Designing a minibinder against a Bacillaceae MEDS domain protein

The target is a MEDS domain-containing protein from Bacillaceae, and the sequence used may be just one domain of it. Its binding site combines aromatic side chains on a short helix with neighboring loops rich in serine, glycine and charged residues.

Target sequence: MKTKLHELLLGNKSAHLLYAFNSMDNYMKTVVRYILDGIAKDQSIILIENEKYLPFVMRELKIHLTDNELEKIHIVNNFDFYFSTGSYHPPAILGHIEKMYKPLLDQNKSIRTWTHVEWSTIEGPLAIVEELEKVVDKLSADLGLTIMCAYEEEGMPESLRLSLLRTHKFILNDDGVDYSDYYDMENIIEI

The starting design is a helical minibinder of 65 residues: SEEELSKILIKEILRLVEIIDKKVPEDDKVWKKMKKIIKKVIKKGDPDTLEMAINYLKNKYDIVD

The two are predicted to dock like this:
């Protein structure tokens, strides 16, 4: 039996979730519901999204949210987020992440993050993606953050899938949220 | 060999920039900003980062080799 996302988030102070999506329609319903739930709980939203999907997400949010509520949503382009320092390595990205969160945390804001992570070929740099997700997992736990990482599932290499399952405690799908059977606390502590 | 891999990947990303420049309007603000970031990626020259950026550009702009 799967747990509903909102129930899981009520019972947990932090969550690092994987959303392996298979359709744009389900993606849009899921991200909109996730953001609306956060706004209803008086959270600030960090939305890291591409320019193709962003207009569709915002169109749906504007149906349900006031201008003041929309101002709680902080939008960052995902290419800019991952590449703006010139390095995809975790120390560079982590420093950028911490600078983004610090002003909100200093104001005692509760934060909910949605990240659309685009991948396209995997054989070369898979270790760097897993290393990054391990750092994000620790950051989520240390700072008490809810972070959703959305990856398109179609054509995903098994090695990438396993890396993501090892680094995310919770797996979101269309039927609800499950614990990842591959999540291993020792892998997070290694090195 | 890492320096040589970096040189190969830089040549590839510059080839992609040229292709994308021809596909995208000259005043496209998203692409202009992406090009500034790509210059930083090239300057750093990290092969893993270059490969990730190359893959992102090919997917985003439907470039098939």
């Amino acid at each position: 039996m799967k747990t509903k996302l909102h129930e899981l988030l009520l019972g947990n102070k932090s969550a690092h979730l994987l959303y392996a999506f298979n359709s744009m329609d389900n993606y849009m319903k899921t991200v909109v519901r996730y953001i609306l739930d956060g706004i209803a709980k008086d959270q600030s939203i960090i939305l890291i999204e591409n320019e193709k999907y962003l207009p569709f997400v915002m169109r749906e949010l504007k149906i349900h949210l006031t201008d003041n509520e929309l101002e709680k949503i902080h939008i960052v382009n995902n290419f800019d987020f991952y590449f703006s320092t010139g390095s995809y390595h975790p120390p560079a990205i982590l420093g950028h992440i911490e600078k983004m969160y610090k002003p909100l945390l200093d104001q005692n804001k509760s934060i909910r993050t949605w990240t659309h992570v685009e991948w396209s070929t995997i054989e070369g740099p898979l270790a760097i993606v897993e290393e990054l997700e391990k750092v994000v997992d620790k950051l989520s736990a240390d700072l008490g953050l809810t972070i959703m990482c959305a990856y398109e599932e179609e054509g995903m290499p098994e090695s990438l899938r396993l890396s993501l399952l090892r680094t995310h405690k919770f797996i979101l799908n269309d039927d609800g949220v499950d614990y990842s059977d591959y999540y291993d606390m020792e892998n997070i502590i290694e090195i | 060999s890492e320096e040589e891999l970096s040189k190969i990947l830089i040549k590839e990303i510059l080839r992609l920039v040229e292709i994308i420049d021809k596909k995208v309007p000259e005043d496209d603000k998203v692409w202009k900003k992406m090009k500034k970031i790509i210059k930083k990626v090239i300057k750093k020259g990290d092969p893993d980062t270059l490969e990730m950026a190359i893959n992102y550009l090919k997917n985003k702009y439907d470039i098939v080799d």

All structures and binding outcomes here are computational predictions, and none comes from an experiment.

At the start, the binder's second and third helices lie against the target's Phe79 and Phe83 and reach along its loop from Ser84 to His89. The third helix also meets target Glu118, Ser120 and Pro125. Each variant is built from the best design so far and compared with it.

1. What does V41F do in the binder's second helix? It is predicted to be severely damaging. Val41 rests against target Phe83 and Gly86, whereas the phenylalanine variant has no reliable binding pose. A plausible reading is that this spot fits a compact hydrophobic side chain but has no room for a ring.

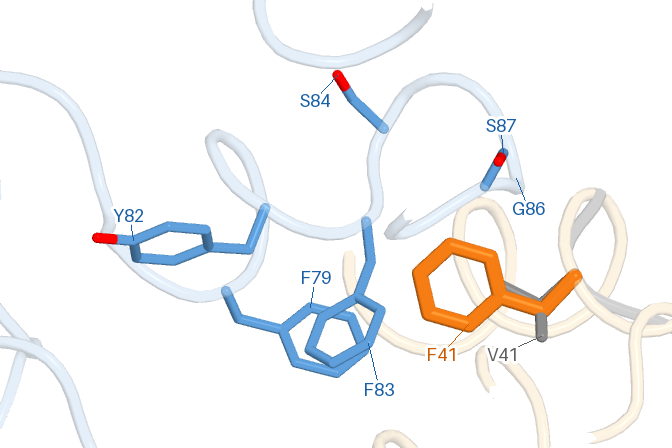
V41F, overlaid on the earlier pose near target Phe79, Phe83 and Gly86, with the old side chain in gray, the new one in orange and target residues in blue. The close-ups each come from a single predicted structure, whose polar contacts are dashed; the discussion ignores those that don't recur across predictions.

2. How does the pair K22E/K44L fare? It is predicted to strengthen binding, and both substitutions are carried forward. Binder position 22, in the first helix, makes no lasting target contact with either side chain. In the second helix, Leu44 lies against target Gly86 as Lys44 did, while binder Lys33 loses its packing with target Asp80. Leucine may be a better cover for the exposed glycine backbone, but the gain cannot be assigned to either substitution alone.

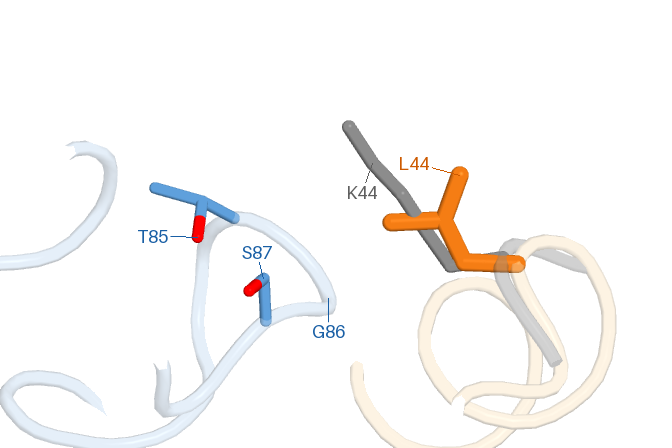
K44L beside target Thr85, Gly86 and Ser87.

3. What follows from N55V in the third helix? The calculation favors it, so it joins the best design so far. Asn55 touches target Ser120 and Ile122, while Val55 sits against Glu118, Trp119 and Ser120. Binder Met52 gains contact with target Val129, and Lys33 again packs against target Asp80. Binder Tyr56 gains packing with target Asn78 but loses a hydrogen bond to Glu118. A small nonpolar side chain probably settles more easily beside the tryptophan than an amide does.

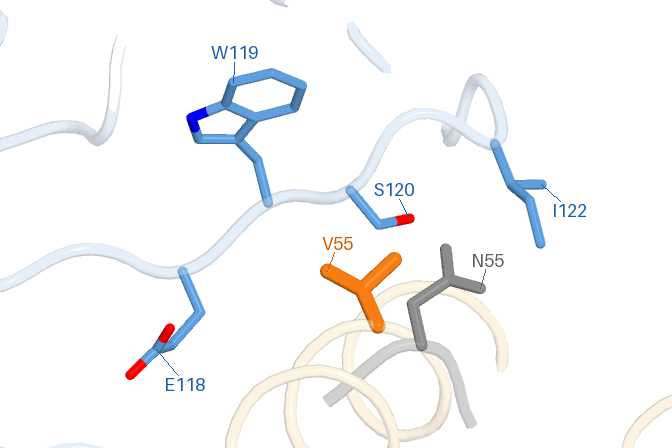
N55V with target Glu118, Trp119, Ser120 and Ile122.

4. What is the effect of I38F in the second helix? Predicted binding weakens sharply. Both side chains touch target Phe79, but with the ring present, binder Val41 loses target Phe83, and binder Lys60 loses its packing on Phe79 and its hydrogen bond to Asn78. The extra bulk seems to unsettle neighboring contacts.

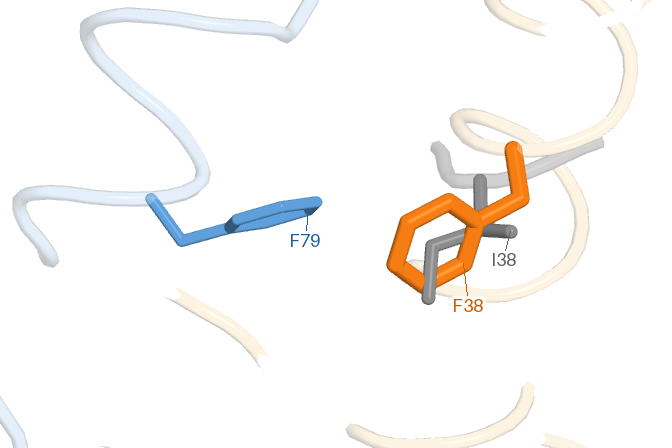
I38F next to target Phe79.

5. How does L44R/Y56V compare? It is disfavored by the calculation. Binder Arg44 keeps the contact with target Gly86. In the third helix, Tyr56 spans target Asn78, Phe79, Tyr82, Phe83 and Glu118, and hydrogen-bonds to the Glu118 backbone, while Val56 reaches only the phenylalanines. Binder Met52 also loses target Val129. The smaller footprint, the restored charge at position 44, or both could be responsible.

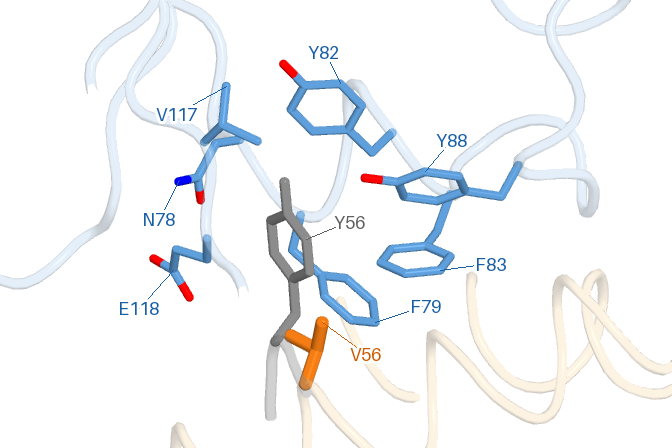
Y56V among target Asn78, Phe79, Tyr82, Phe83 and Glu118.

6. What happens with M34K/V55D? The pair is predicted to be highly damaging, and no dependable pose emerges. Binder Met34, in the second helix, normally covers target Phe79, and Val55 lies against target Glu118, Trp119 and Ser120. Burying these new charges would probably be costly, and aspartate might also repel Glu118, though their effects are not separated.

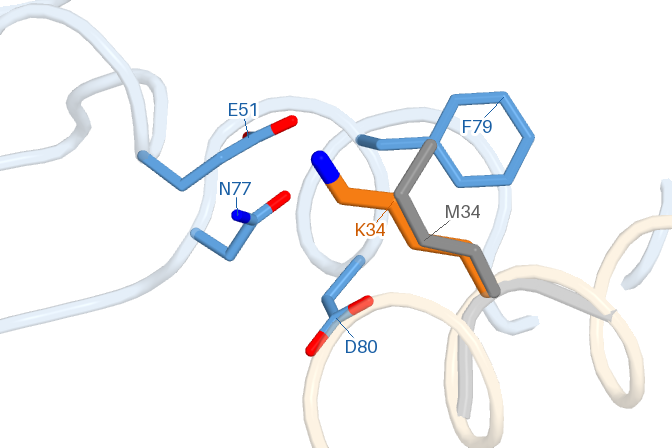
M34K, overlaid on the earlier pose near target Glu51, Asn77, Phe79 and Asp80.

7. What does Y56T do on its own? It is predicted to be tolerated, with essentially no change, and the best design so far keeps its tyrosine. Binder Thr56 touches only target Phe79 and Phe83, but binder Lys60 now packs against target Glu118 and forms a salt bridge with it, which may compensate. The ring is thus dispensable here, so its loss alone is an incomplete explanation for variant 5.

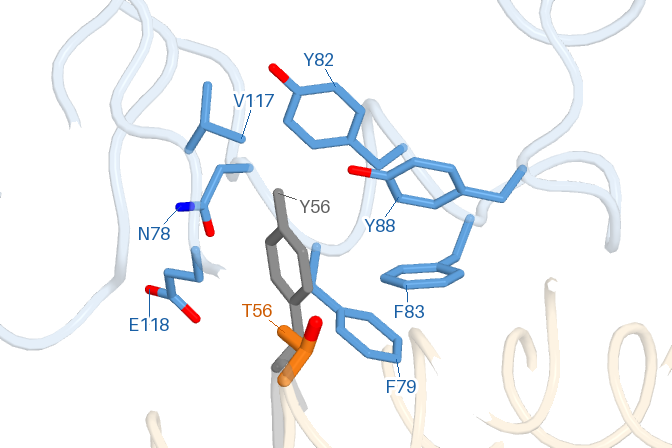
Y56T with target Asn78, Phe79, Tyr82, Phe83 and Glu118.

8. What comes of D48Y, near the start of the third helix? The calculation strongly disfavors it. Asp48 lies against target His89, Pro125 and Ile128. Tyrosine keeps His89 and Ile128, leaves Pro125, and reaches Tyr88 and Pro90. Meanwhile, binder Val30, Val41 and Thr49 lose their packing against target Glu51, Phe83 and Tyr88, respectively. The large ring appears to win local contacts at the expense of the wider fit.

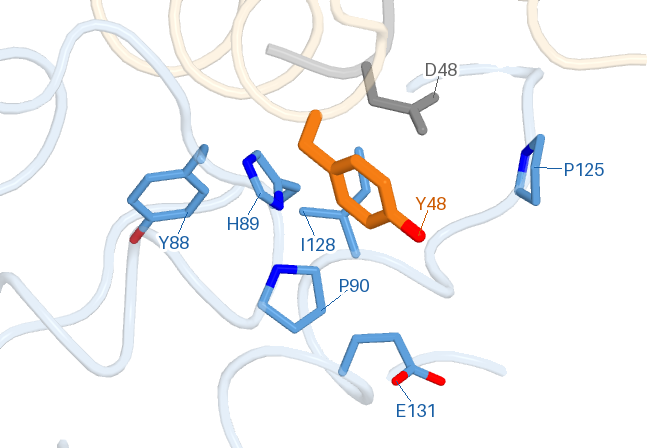
D48Y amid target Tyr88, His89, Pro90, Pro125 and Ile128.

9. What is the result of Y56F/Y61F in the third helix? It is predicted to weaken binding. Binder Phe56 retains target Phe79, Phe83 and Glu118, but loses Asn78, Tyr82 and the backbone hydrogen bond. Binder Tyr61 hydrogen-bonds to target Glu51, whereas Phe61 makes no lasting contact. Binder Met52 and Val55 also lose target Val129 and Trp119, respectively. Removing the hydroxyl groups is the likely cost, although the share of each is unknown.

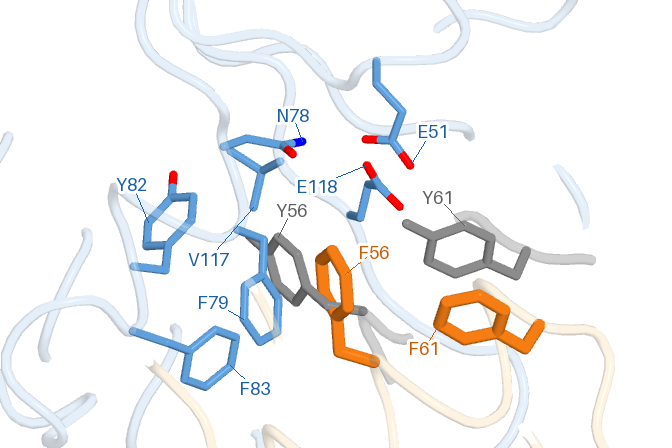
Y56F/Y61F with target Glu51, Asn78, Phe79, Tyr82, Phe83 and Glu118.

10. How does K40R/Y56F perform? This pair is predicted to be damaging. In the second helix, Arg40 preserves the hydrogen bond that Lys40 makes to the backbone of target Ser84, and adds contact with Thr85 and Gly86. Binder Phe56 keeps target Tyr82 this time, but again lacks the Asn78 contact and the Glu118 hydrogen bond. Unlike Thr56, it brings no new salt bridge from Lys60. That may explain the decline, but the arginine cannot be ruled out.

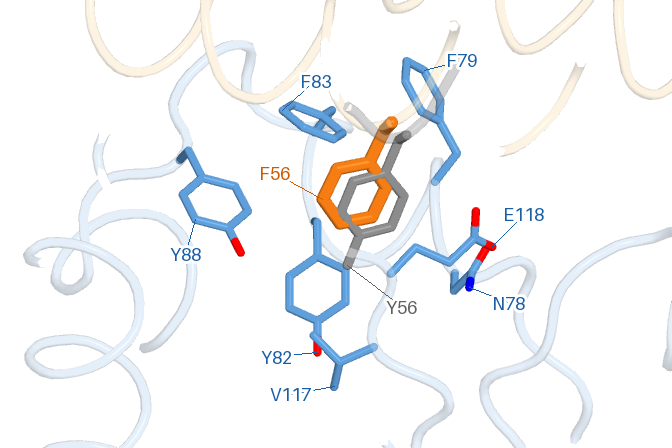
Y56F among target Asn78, Phe79, Tyr82, Phe83 and Glu118.

11. What does K40T do? It greatly weakens predicted binding, leaving no well-defined pose. Threonine is probably too short to reproduce the hydrogen bond from binder Lys40 to the backbone of target Ser84, which both lysine and arginine can reach.

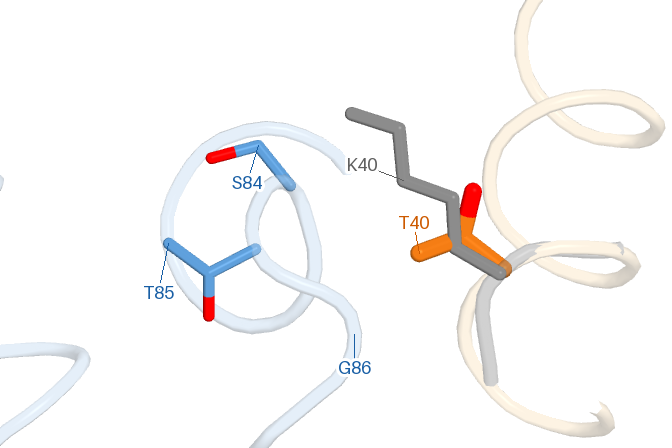
K40T, overlaid on the earlier pose beside target Ser84, Thr85 and Gly86.

12. What about K40S at the same position? It too is heavily disfavored by the calculation, and its pose is uncertain. Serine lacks threonine's branching, so the shared outcome points to lost reach toward target Ser84, or lost positive charge, rather than crowding.

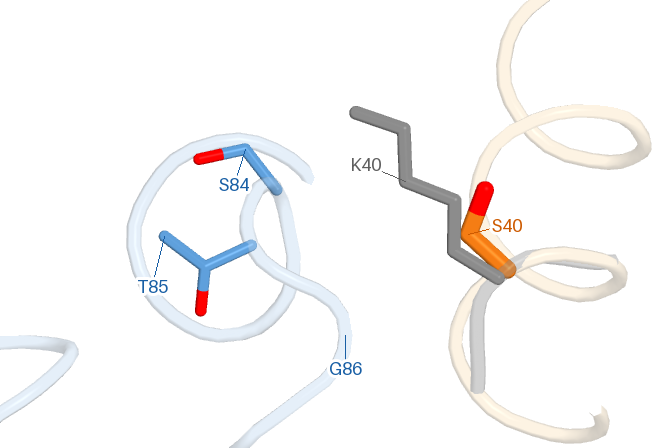
K40S, overlaid on the earlier pose beside target Ser84, Thr85 and Gly86.

13. How does V55S/Y56R fare? The prediction is a steep loss of binding, with no trustworthy pose. Binder Ser55 offers less nonpolar surface to target Trp119, and Arg56 would bring a charge against target Phe79 and Phe83. Since neutral threonine is tolerated at position 56, that charge is a reasonable suspect, but neither substitution is tested alone.

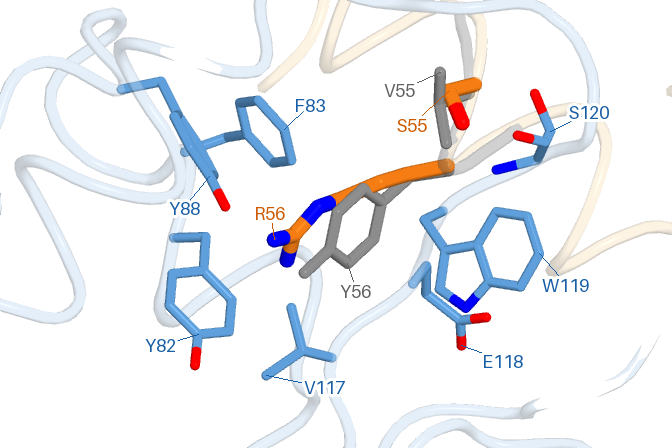
V55S/Y56R, overlaid on the earlier pose near target Tyr82, Phe83, Glu118, Trp119 and Ser120.

14. What follows from A53V/V55N in the third helix? It is predicted to be very damaging, and the binder finds no convincing pose. Binder Ala53 sits directly against target Phe83. Restoring Asn55 gives up the earlier gain beside target Trp119, but also means this design differs from variant 2 only by A53V. Variant 2 does adopt a pose, so valine probably crowds a space suited to alanine.

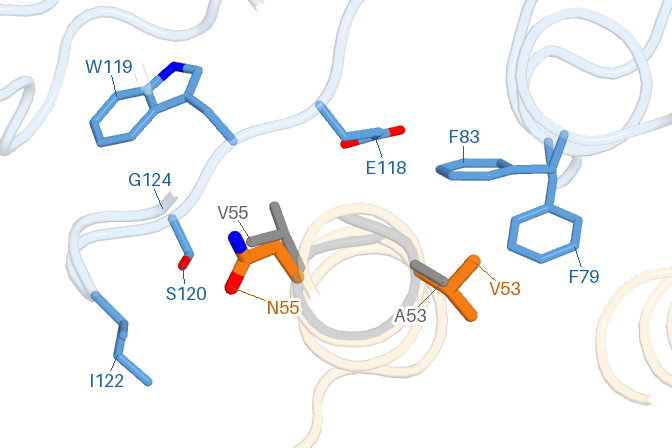
A53V/V55N, overlaid on the earlier pose near target Phe79, Phe83, Trp119 and Ser120.

15. What is the effect of K60A, late in the third helix? It is predicted to be highly advantageous and is kept. Lys60 packs against target Glu51 and Phe79, with a salt bridge to Glu51 and a hydrogen bond to Asn78. Ala60 gives these up and forms a backbone-to-backbone hydrogen bond with target Lys52. Binder Asp48 trades target His89 for Gly124, Met52 trades Val129 for Trp119, and Val55 loses Trp119, while the binder's own Glu51 gains target Ile122. Removing the long side chain may let the helix end approach the target loop more closely.

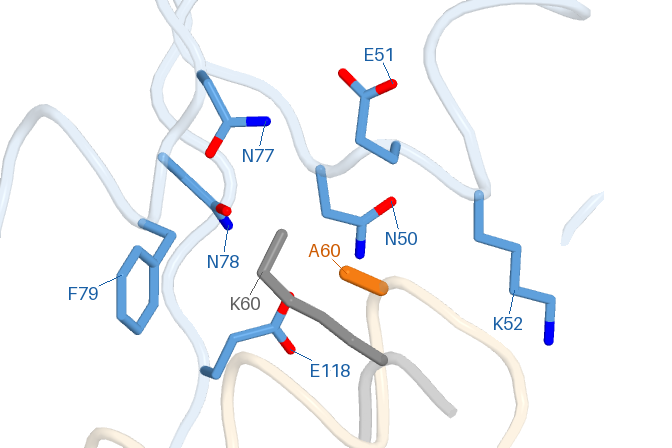
K60A with target Glu51, Lys52, Asn78 and Phe79.

The best design overall carries K22E/K44L/N55V/K60A. Its predicted binding is far stronger than that of the starting design, and its interface is modelled with confidence.

Final sequence: SEEELSKILIKEILRLVEIIDEKVPEDDKVWKKMKKIIKKVIKLGDPDTLEMAIVYLKNAYDIVD

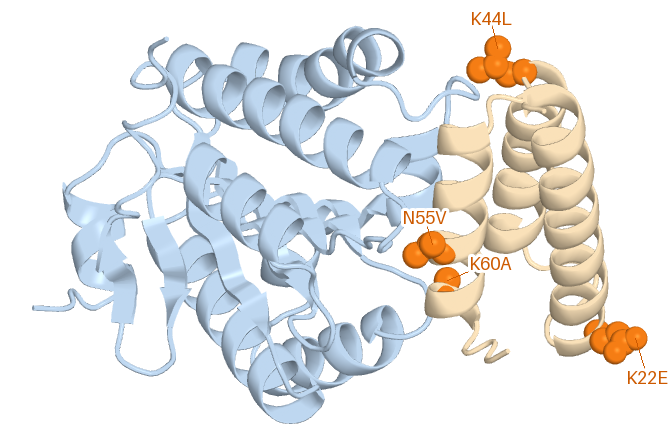
The final complex, with the target in pale blue, the binder in pale orange and the side chains that differ from the start as orange spheres.

The predictions favor a closely fitted hydrophobic surface over target Phe79 and Phe83. Binder Met34, Ile37, Ile38, Val41, Met52 and Leu57 supply it, with a small alanine at position 53. Tyr56 adds broad packing and a hydrogen bond to the Glu118 backbone, although threonine is tolerated there. Valine is preferred to asparagine at binder position 55, despite making no lasting contact in the final model.

Around this core, the models favor a long hydrogen-bond donor at binder position 40, reaching the backbone of target Ser84. Binder Asp46 and Thr49 hydrogen-bond to target His89 and the Tyr88 backbone, and Lys33 pairs with target Asp80. A small residue at binder position 60 accompanies a backbone bond to target Lys52, which also forms a salt bridge with binder Asp62.

The calculations argue against aromatic rings at binder positions 38, 41 and 48, extra bulk at 53, and short side chains at 40. On the less certain evidence of paired substitutions, they also disfavor charges at 34, 55 and 56, and phenylalanine in place of the interface tyrosines.